Q: The target is a DUF2171 domain-containing protein from Alphaproteobacteria, possibly a single domain of it, and the binder is a nanobody.

Target sequence: MADHDHSAIKEHMHVIGADGVHIGTVYHLDGERIKLTRADSGDGRHHYLPAGLVASVDGDTVRLSANAANAVDLFEE

Starting nanobody: QVQLVESGGGLVQPGGSLRLSCAASGITIYYQPVGWYRQAPGKQRELVARSPIYRSPRYADSVKGRFTISRDNDKSTVYLQMNSLKPEDTAVYYCNIIDIDIEEFKITWSWGQGTQVTVSS

The predicted pose of the binder on its target:
Amino acid sequence: MADHDHSAIKEHMHVIGADGVHIGTVYHLDGERIKLTRADSGDGRHHYLPAGLVASVDGDTVRLSANAANAVDLFEE
Amino acid sequence: QVQLVESGGGLVQPGGSLRLSCAASGITIYYQPVGWYRQAPGKQRELVARSPIYRSPRYADSVKGRFTISRDNDKSTVYLQMNSLKPEDTAVYYCNIIDIDIEEFKITWSWGQGTQVTVSS
């Protein structure tokens, strides 16, 4: 159940792994990818995650189906 | 806590080779993504090579085929083998570890002080 309604994903939402670890902040949904803000990245770069990783959206939080280690492993540039 | 110390930089002629090392203390690197970045004067820091935890290493297009990232997890050491060096590779090279702390629910990007690489005829 990794594929979800992506219209609920909004700018400024927190992105956390399945383990609850904070990964980044949504800049916007860019096609099939979630673009994260530069300000909340450790290298000052936008990173992208596959939108298929989203497990749920609750309040201001996007929770991924993968733990943070696996999600960071999947960062695209 | 986490400290990263780079070494192996220096002055080399075009076409030469250098091997950079990054010794990590305060962390094991078995389950942490590691990488190398570089910054030339007046430019933004750029990714050179990344070794994910579970996937094959990735490289900037400008260094593919010439640079190789590796690591020795038992020694908590990250390496960058740089071959066929060009003047355009001149920069301060920084080691990076993404420290994933599940107990504190946060990610910390740890950086070393950098090591200067100068490629000049």

How does the starting design sit?

A: All structures and binding effects here are computed, not measured. Numbering runs sequentially along each chain, without an antibody scheme. The nanobody's CDR2 lies against a target helix, with backbone hydrogen bonds from Ile53 and Tyr54 to target Asp73. Pro33 and Ile98 rest on target Val72. In CDR3, Phe105 pairs its backbone with target strand residue His22, while Tyr37, Arg50, Trp109 and Trp111 surround Asp43 in a target loop.

Q: What does proline 33 to valine do in CDR1?

A: It is predicted to be neutral. Either side chain rests on target Val72, and nearby contacts are both gained and lost. The starting design remains the incumbent, the best so far and the basis for the next variant.

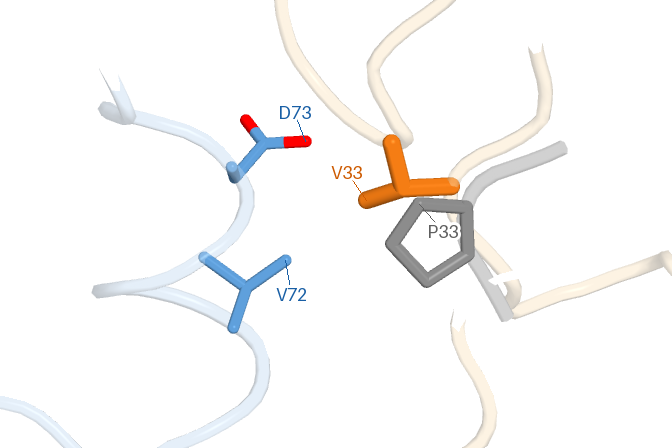
Proline 33 to valine beside target Val72 and Asp73, with the old side chain gray, the new one orange and target residues blue. In every panel, a dashed line is a polar contact in that particular model; the description keeps to bonds found in a majority of the models.

Q: What about tyrosine 54 to glutamine with tryptophan 109 to histidine?

A: This variant ranks far lower. Tyr54 lay against target Asn70 and Asp73, and Trp109 against target Gly42 and Asp43. Shrinking both aromatics may cost packing, but the variant cannot be placed reliably, so its contacts are unknown.

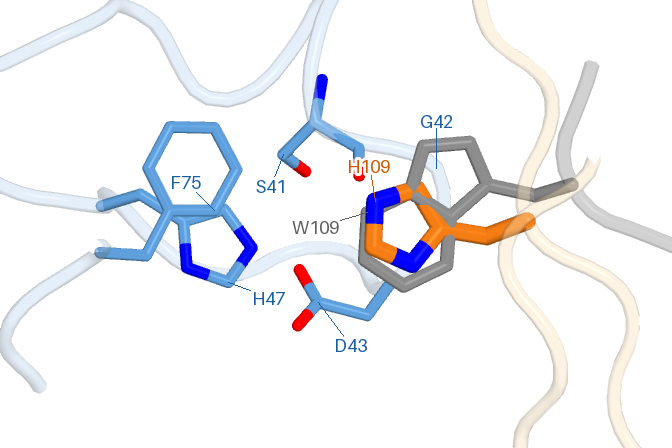
Tryptophan 109 to histidine near target Gly42, Asp43 and His47.

Q: And isoleucine 53 to valine, isoleucine 102 to arginine and lysine 106 to arginine?

A: Together they are predicted to weaken binding. Arg102 gains a salt bridge to target Asp19, while position 106 still only grazes the target. Val53 retains little contact with target Ala69, and the backbone hydrogen bonds from positions 53 and 54 to target Asp73 disappear. Loosening CDR2 may outweigh the new bridge.

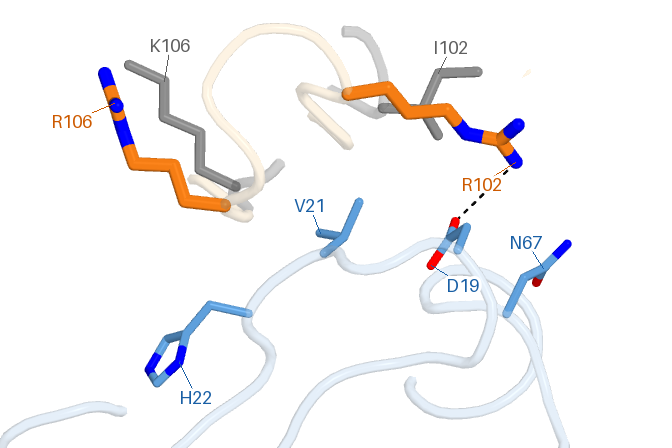
Isoleucine 102 to arginine and lysine 106 to arginine near target Asp19, Val21 and His22.

Q: How do arginine 55 to histidine, isoleucine 98 to leucine and phenylalanine 105 to histidine fare?

A: They give a poorer predicted binder. Position 55 trades packing against target Leu74 for a hydrogen bond to target Asp73, while Leu98 and His105 keep their predecessors' contacts. The lost packing or a more polar ring at 105 could be responsible, but neither is isolated.

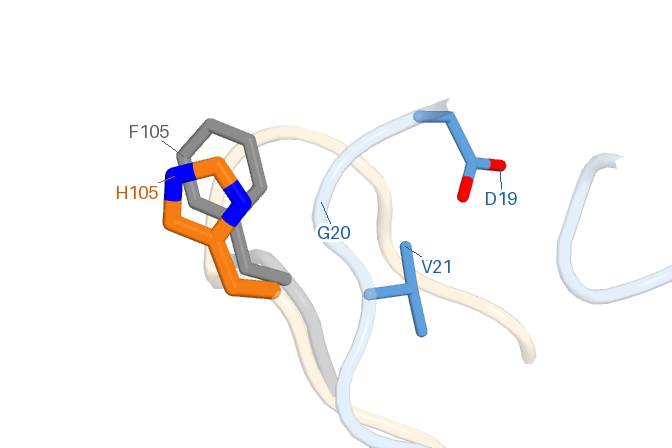
Phenylalanine 105 to histidine beside target Asp19, Gly20 and Val21.

Q: What if proline 33 to valine comes with tyrosine 54 to arginine and aspartate 99 to histidine?

A: That ranks higher and becomes the incumbent. Val33 now reaches target Asp73 as well as Val72. Arg54 loses the tyrosine's packing but keeps its backbone hydrogen bond, and Ile107 gains backbone pairing with target His22. Position 99 has no persistent contact before or after. A more positive binder may suit this acidic site, though no single substitution can take the credit.

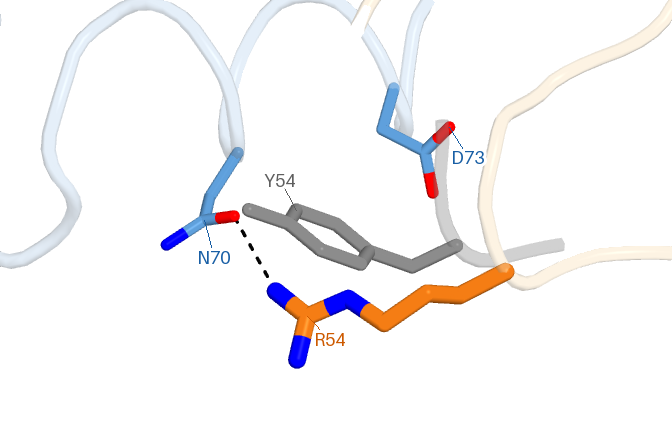
Tyrosine 54 to arginine beside target Asn70 and Asp73.

Q: From there, what about arginine 50 to tyrosine with isoleucine 53 to leucine?

A: The pair is predicted to be neutral, so the incumbent stays. Tyr50 gives up salt bridges to target Asp43 and Glu77, while Leu53 keeps the backbone bond to target Asp73. New contacts, including a hydrogen bond from Arg55 to the backbone of target Phe75, may compensate.

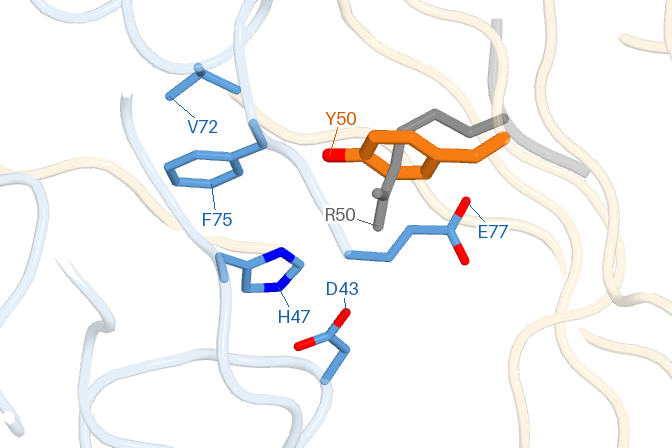
Arginine 50 to tyrosine among target Asp43, Val72, Phe75 and Glu77.

Q: And isoleucine 100 to tryptophan, in CDR3?

A: It is predicted to be strongly deleterious. Ile100 sat against target Val21, and no dependable arrangement emerges with tryptophan. The bulky indole plausibly does not fit there.

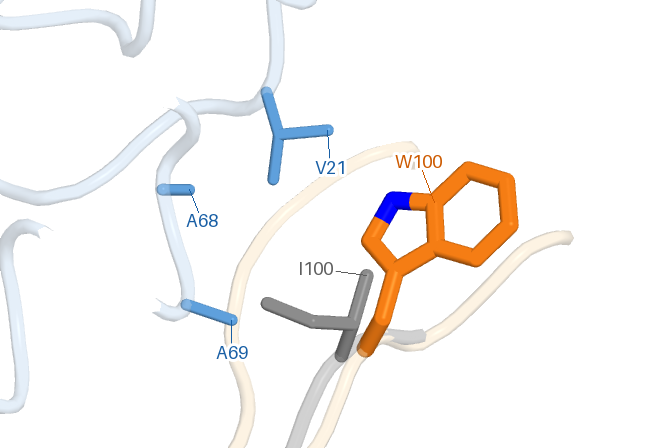
Isoleucine 100 to tryptophan near target Val21, Ala68 and Ala69.

Q: What does isoleucine 98 to leucine do alone?

A: It ranks about the same and is not kept. Leu98 still touches target Val72 and also reaches target Phe75. Either aliphatic side chain seems to suit this hydrophobic patch, which hints that the earlier loss involving Leu98 came from the accompanying histidines.

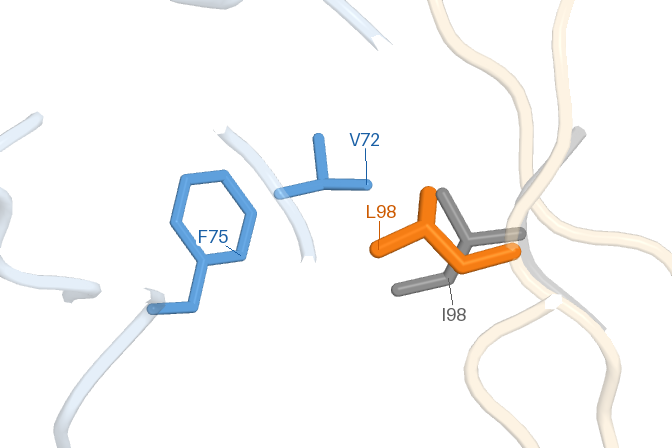
Isoleucine 98 to leucine beside target Val72 and Phe75.

Q: How about arginine 55 to lysine with isoleucine 107 to valine?

A: Predicted binding is essentially unchanged, and the incumbent stands. Lys55 only brushes target Leu74, where the arginine packed. Val107 loses target Phe75 but keeps the backbone pairing and its contacts with target Ile23 and Val72, which may be the ones that matter.

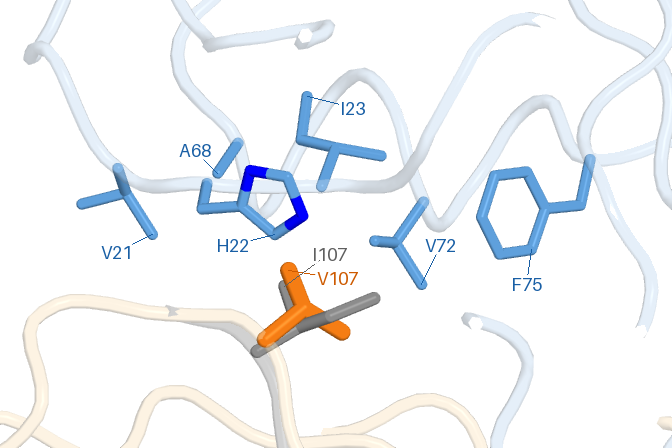
Isoleucine 107 to valine among target His22, Ile23, Val72 and Phe75.

Q: What happens with proline 52 to phenylalanine, in CDR2?

A: It is predicted to strengthen binding and is carried forward. The proline hardly reached target Asp73, whereas the phenyl ring lies against it. Arg55 gains hydrogen bonds to the target backbone at Asp73 and Phe75, and Arg58 meets target Glu77. The larger residue may fill a gap and help the loop settle.

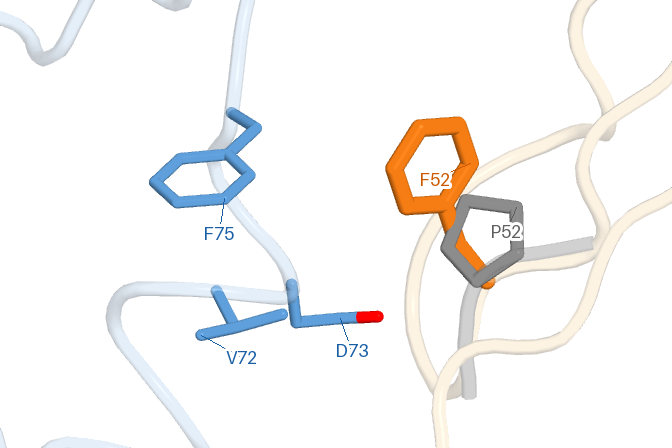
Proline 52 to phenylalanine beside target Val72, Asp73 and Phe75.

Q: And arginine 58 to histidine?

A: That is predicted to be neutral and is not adopted. Both side chains lean on target Glu77, suggesting that this contact does not need a full positive charge. Ile107 loses touch with target Phe75 at no evident cost.

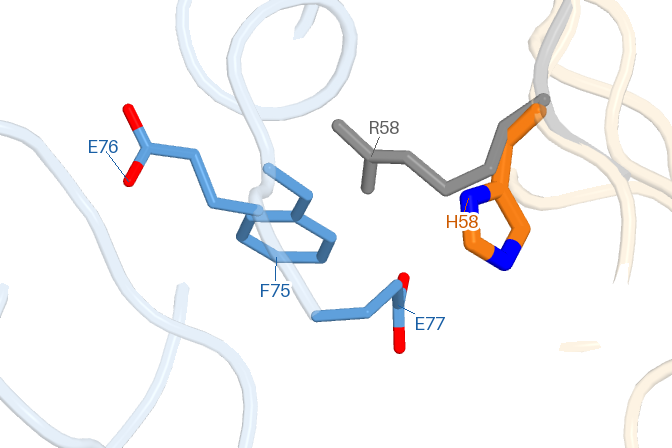
Arginine 58 to histidine near target Phe75, Glu76 and Glu77.

Q: What about arginine 54 to tyrosine with tryptophan 109 to glutamate?

A: The result is a far poorer predicted binder, with no reliable placement. Arg54 hydrogen-bonded to target Asn70 and Asp73, and Trp109 covered target Gly42, Asp43 and His47. Since the starting design accommodates Tyr54, suspicion falls on Glu109, which would replace a broad ring with a negative charge beside an aspartate. That remains an inference.

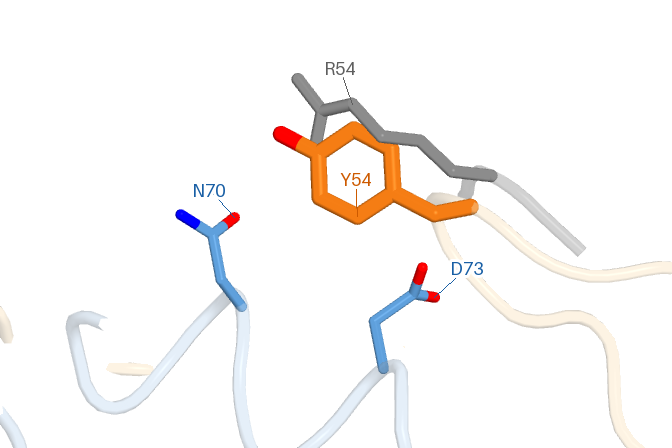
Arginine 54 to tyrosine near target Asn70 and Asp73, with the variant laid onto the earlier design's pose.

Q: How do arginine 54 to proline, arginine 58 to leucine and isoleucine 100 to tyrosine compare?

A: They rank far below the incumbent. The old residues met target Asn70, Asp73, Glu77 and Val21, and the new contacts cannot be established. Proline lacks the backbone NH that could bond to target Asp73, and tyrosine again puts a large ring at 100. Either might explain the loss.

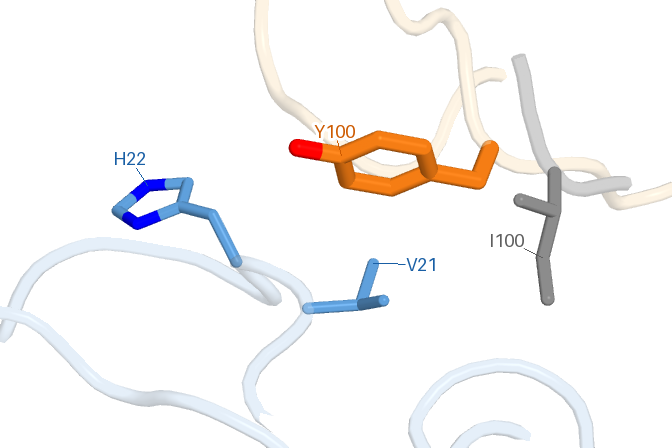
Isoleucine 100 to tyrosine beside target Val21 and His22.

Q: And arginine 50 to lysine with isoleucine 53 to proline?

A: This pair is predicted to be deleterious. Lys50 keeps the salt bridge to target Glu77 but not to target Asp43. Pro53 still touches target Asp73, but positions 53 and 54 lose their backbone bonds to it, and Arg55 leaves target Leu74. Because the Tyr50 variant tolerates losing its bridges, proline is the likelier cause.

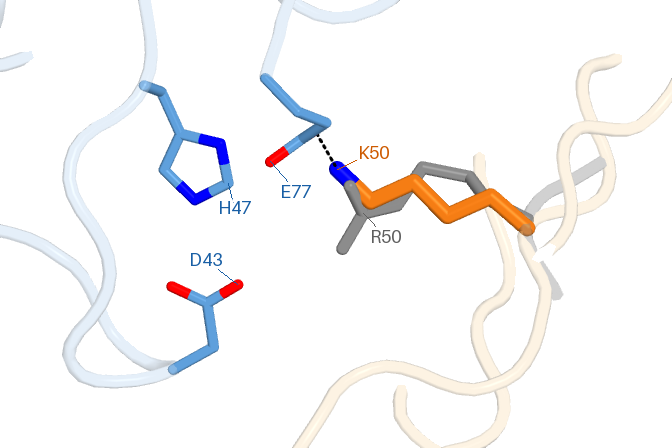
Arginine 50 to lysine among target Asp43, His47 and Glu77.

Q: What does isoleucine 107 to phenylalanine do?

A: It is predicted to weaken binding greatly. The ring keeps target Ile23 and Val72 and reaches target Ala68 and Ala69, but contact with target Phe75 and backbone pairing with target His22 are lost. Its bulk may push this part of CDR3 off the target strand.

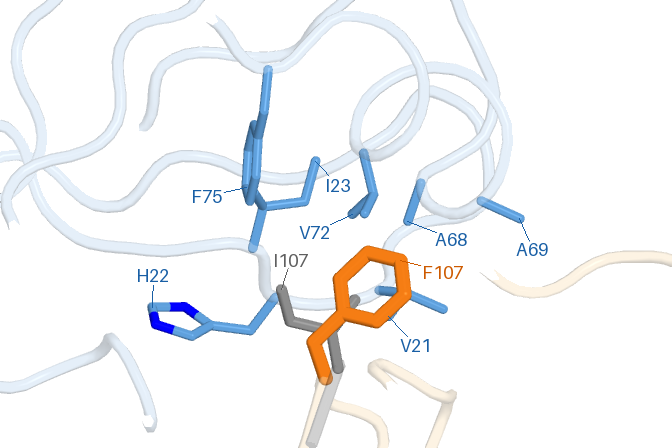
Isoleucine 107 to phenylalanine among target His22, Ile23, Ala68, Ala69 and Val72.

Q: What about lysine 106 to arginine with isoleucine 107 to valine?

A: The combination is predicted to be beneficial and becomes the incumbent. Arg106 stays against target His22 and adds a salt bridge to target Asp40. Val107 gives up target Phe75 but preserves the backbone pairing, and Trp111 gains a hydrogen bond to the backbone of target Gly42. Val107 appeared in a neutral variant, so the bridge is a plausible cause. However, Arg106 is never tested alone, and it formed no such bridge in an earlier, lower-ranked variant.

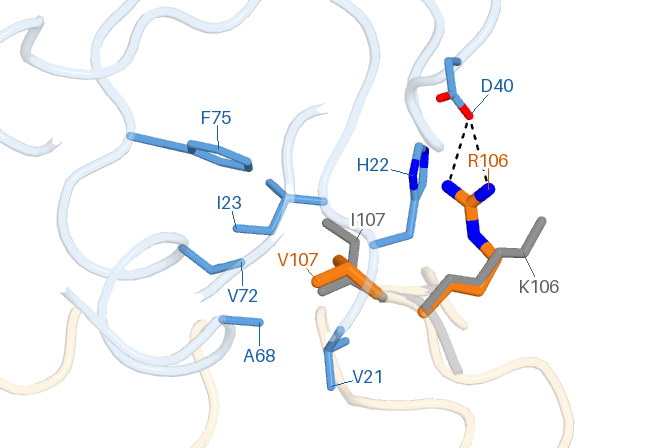
Lysine 106 to arginine and isoleucine 107 to valine near target His22, Ile23, Asp40 and Val72.

Q: Which design is best overall?

A: The best is this incumbent: QVQLVESGGGLVQPGGSLRLSCAASGITIYYQVVGWYRQAPGKQRELVARSFIRRSPRYADSVKGRFTISRDNDKSTVYLQMNSLKPEDTAVYYCNIIHIDIEEFRVTWSWGQGTQVTVSS

It carries Val33, Phe52, Arg54, His99, Arg106 and Val107. It ranks far above the starting design, and its interface is predicted with confidence.

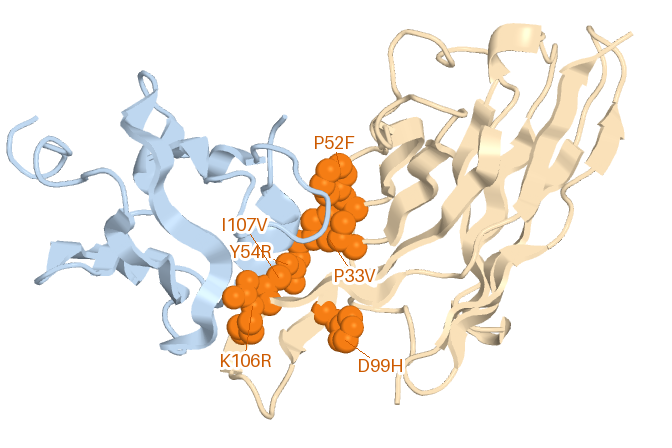
The whole final complex, with the target pale blue, the binder pale orange and side chains that differ from the start as orange spheres.

Q: What does this target want from a binder?

A: The predictions favor preserving backbone hydrogen bonds, from binder positions 53 and 54 to target Asp73 and from 105 and 107 to target His22. Variants seen to lose these rank lower, even when they add other contacts.

Around those anchors, the predictions favor phenylalanine at 52, the only gain traced to a single substitution, and modest aliphatic side chains against target Val21, Ile23 and Val72: isoleucine or leucine at 98, isoleucine at 100, and valine or isoleucine at 107. The best design keeps Phe105 on the target strand and Tyr37, Trp109 and Trp111 around target Asp43. Arginines at 54 and 106 belong to improved combinations, consistent with an acidic site, though those at 50 and 58 appear replaceable.

The clearest thing to avoid is a large aromatic at 100 or 107. Proline at 53 or 54 and smaller polar replacements for Trp109 also look unfavorable, although that evidence comes only from combined substitutions.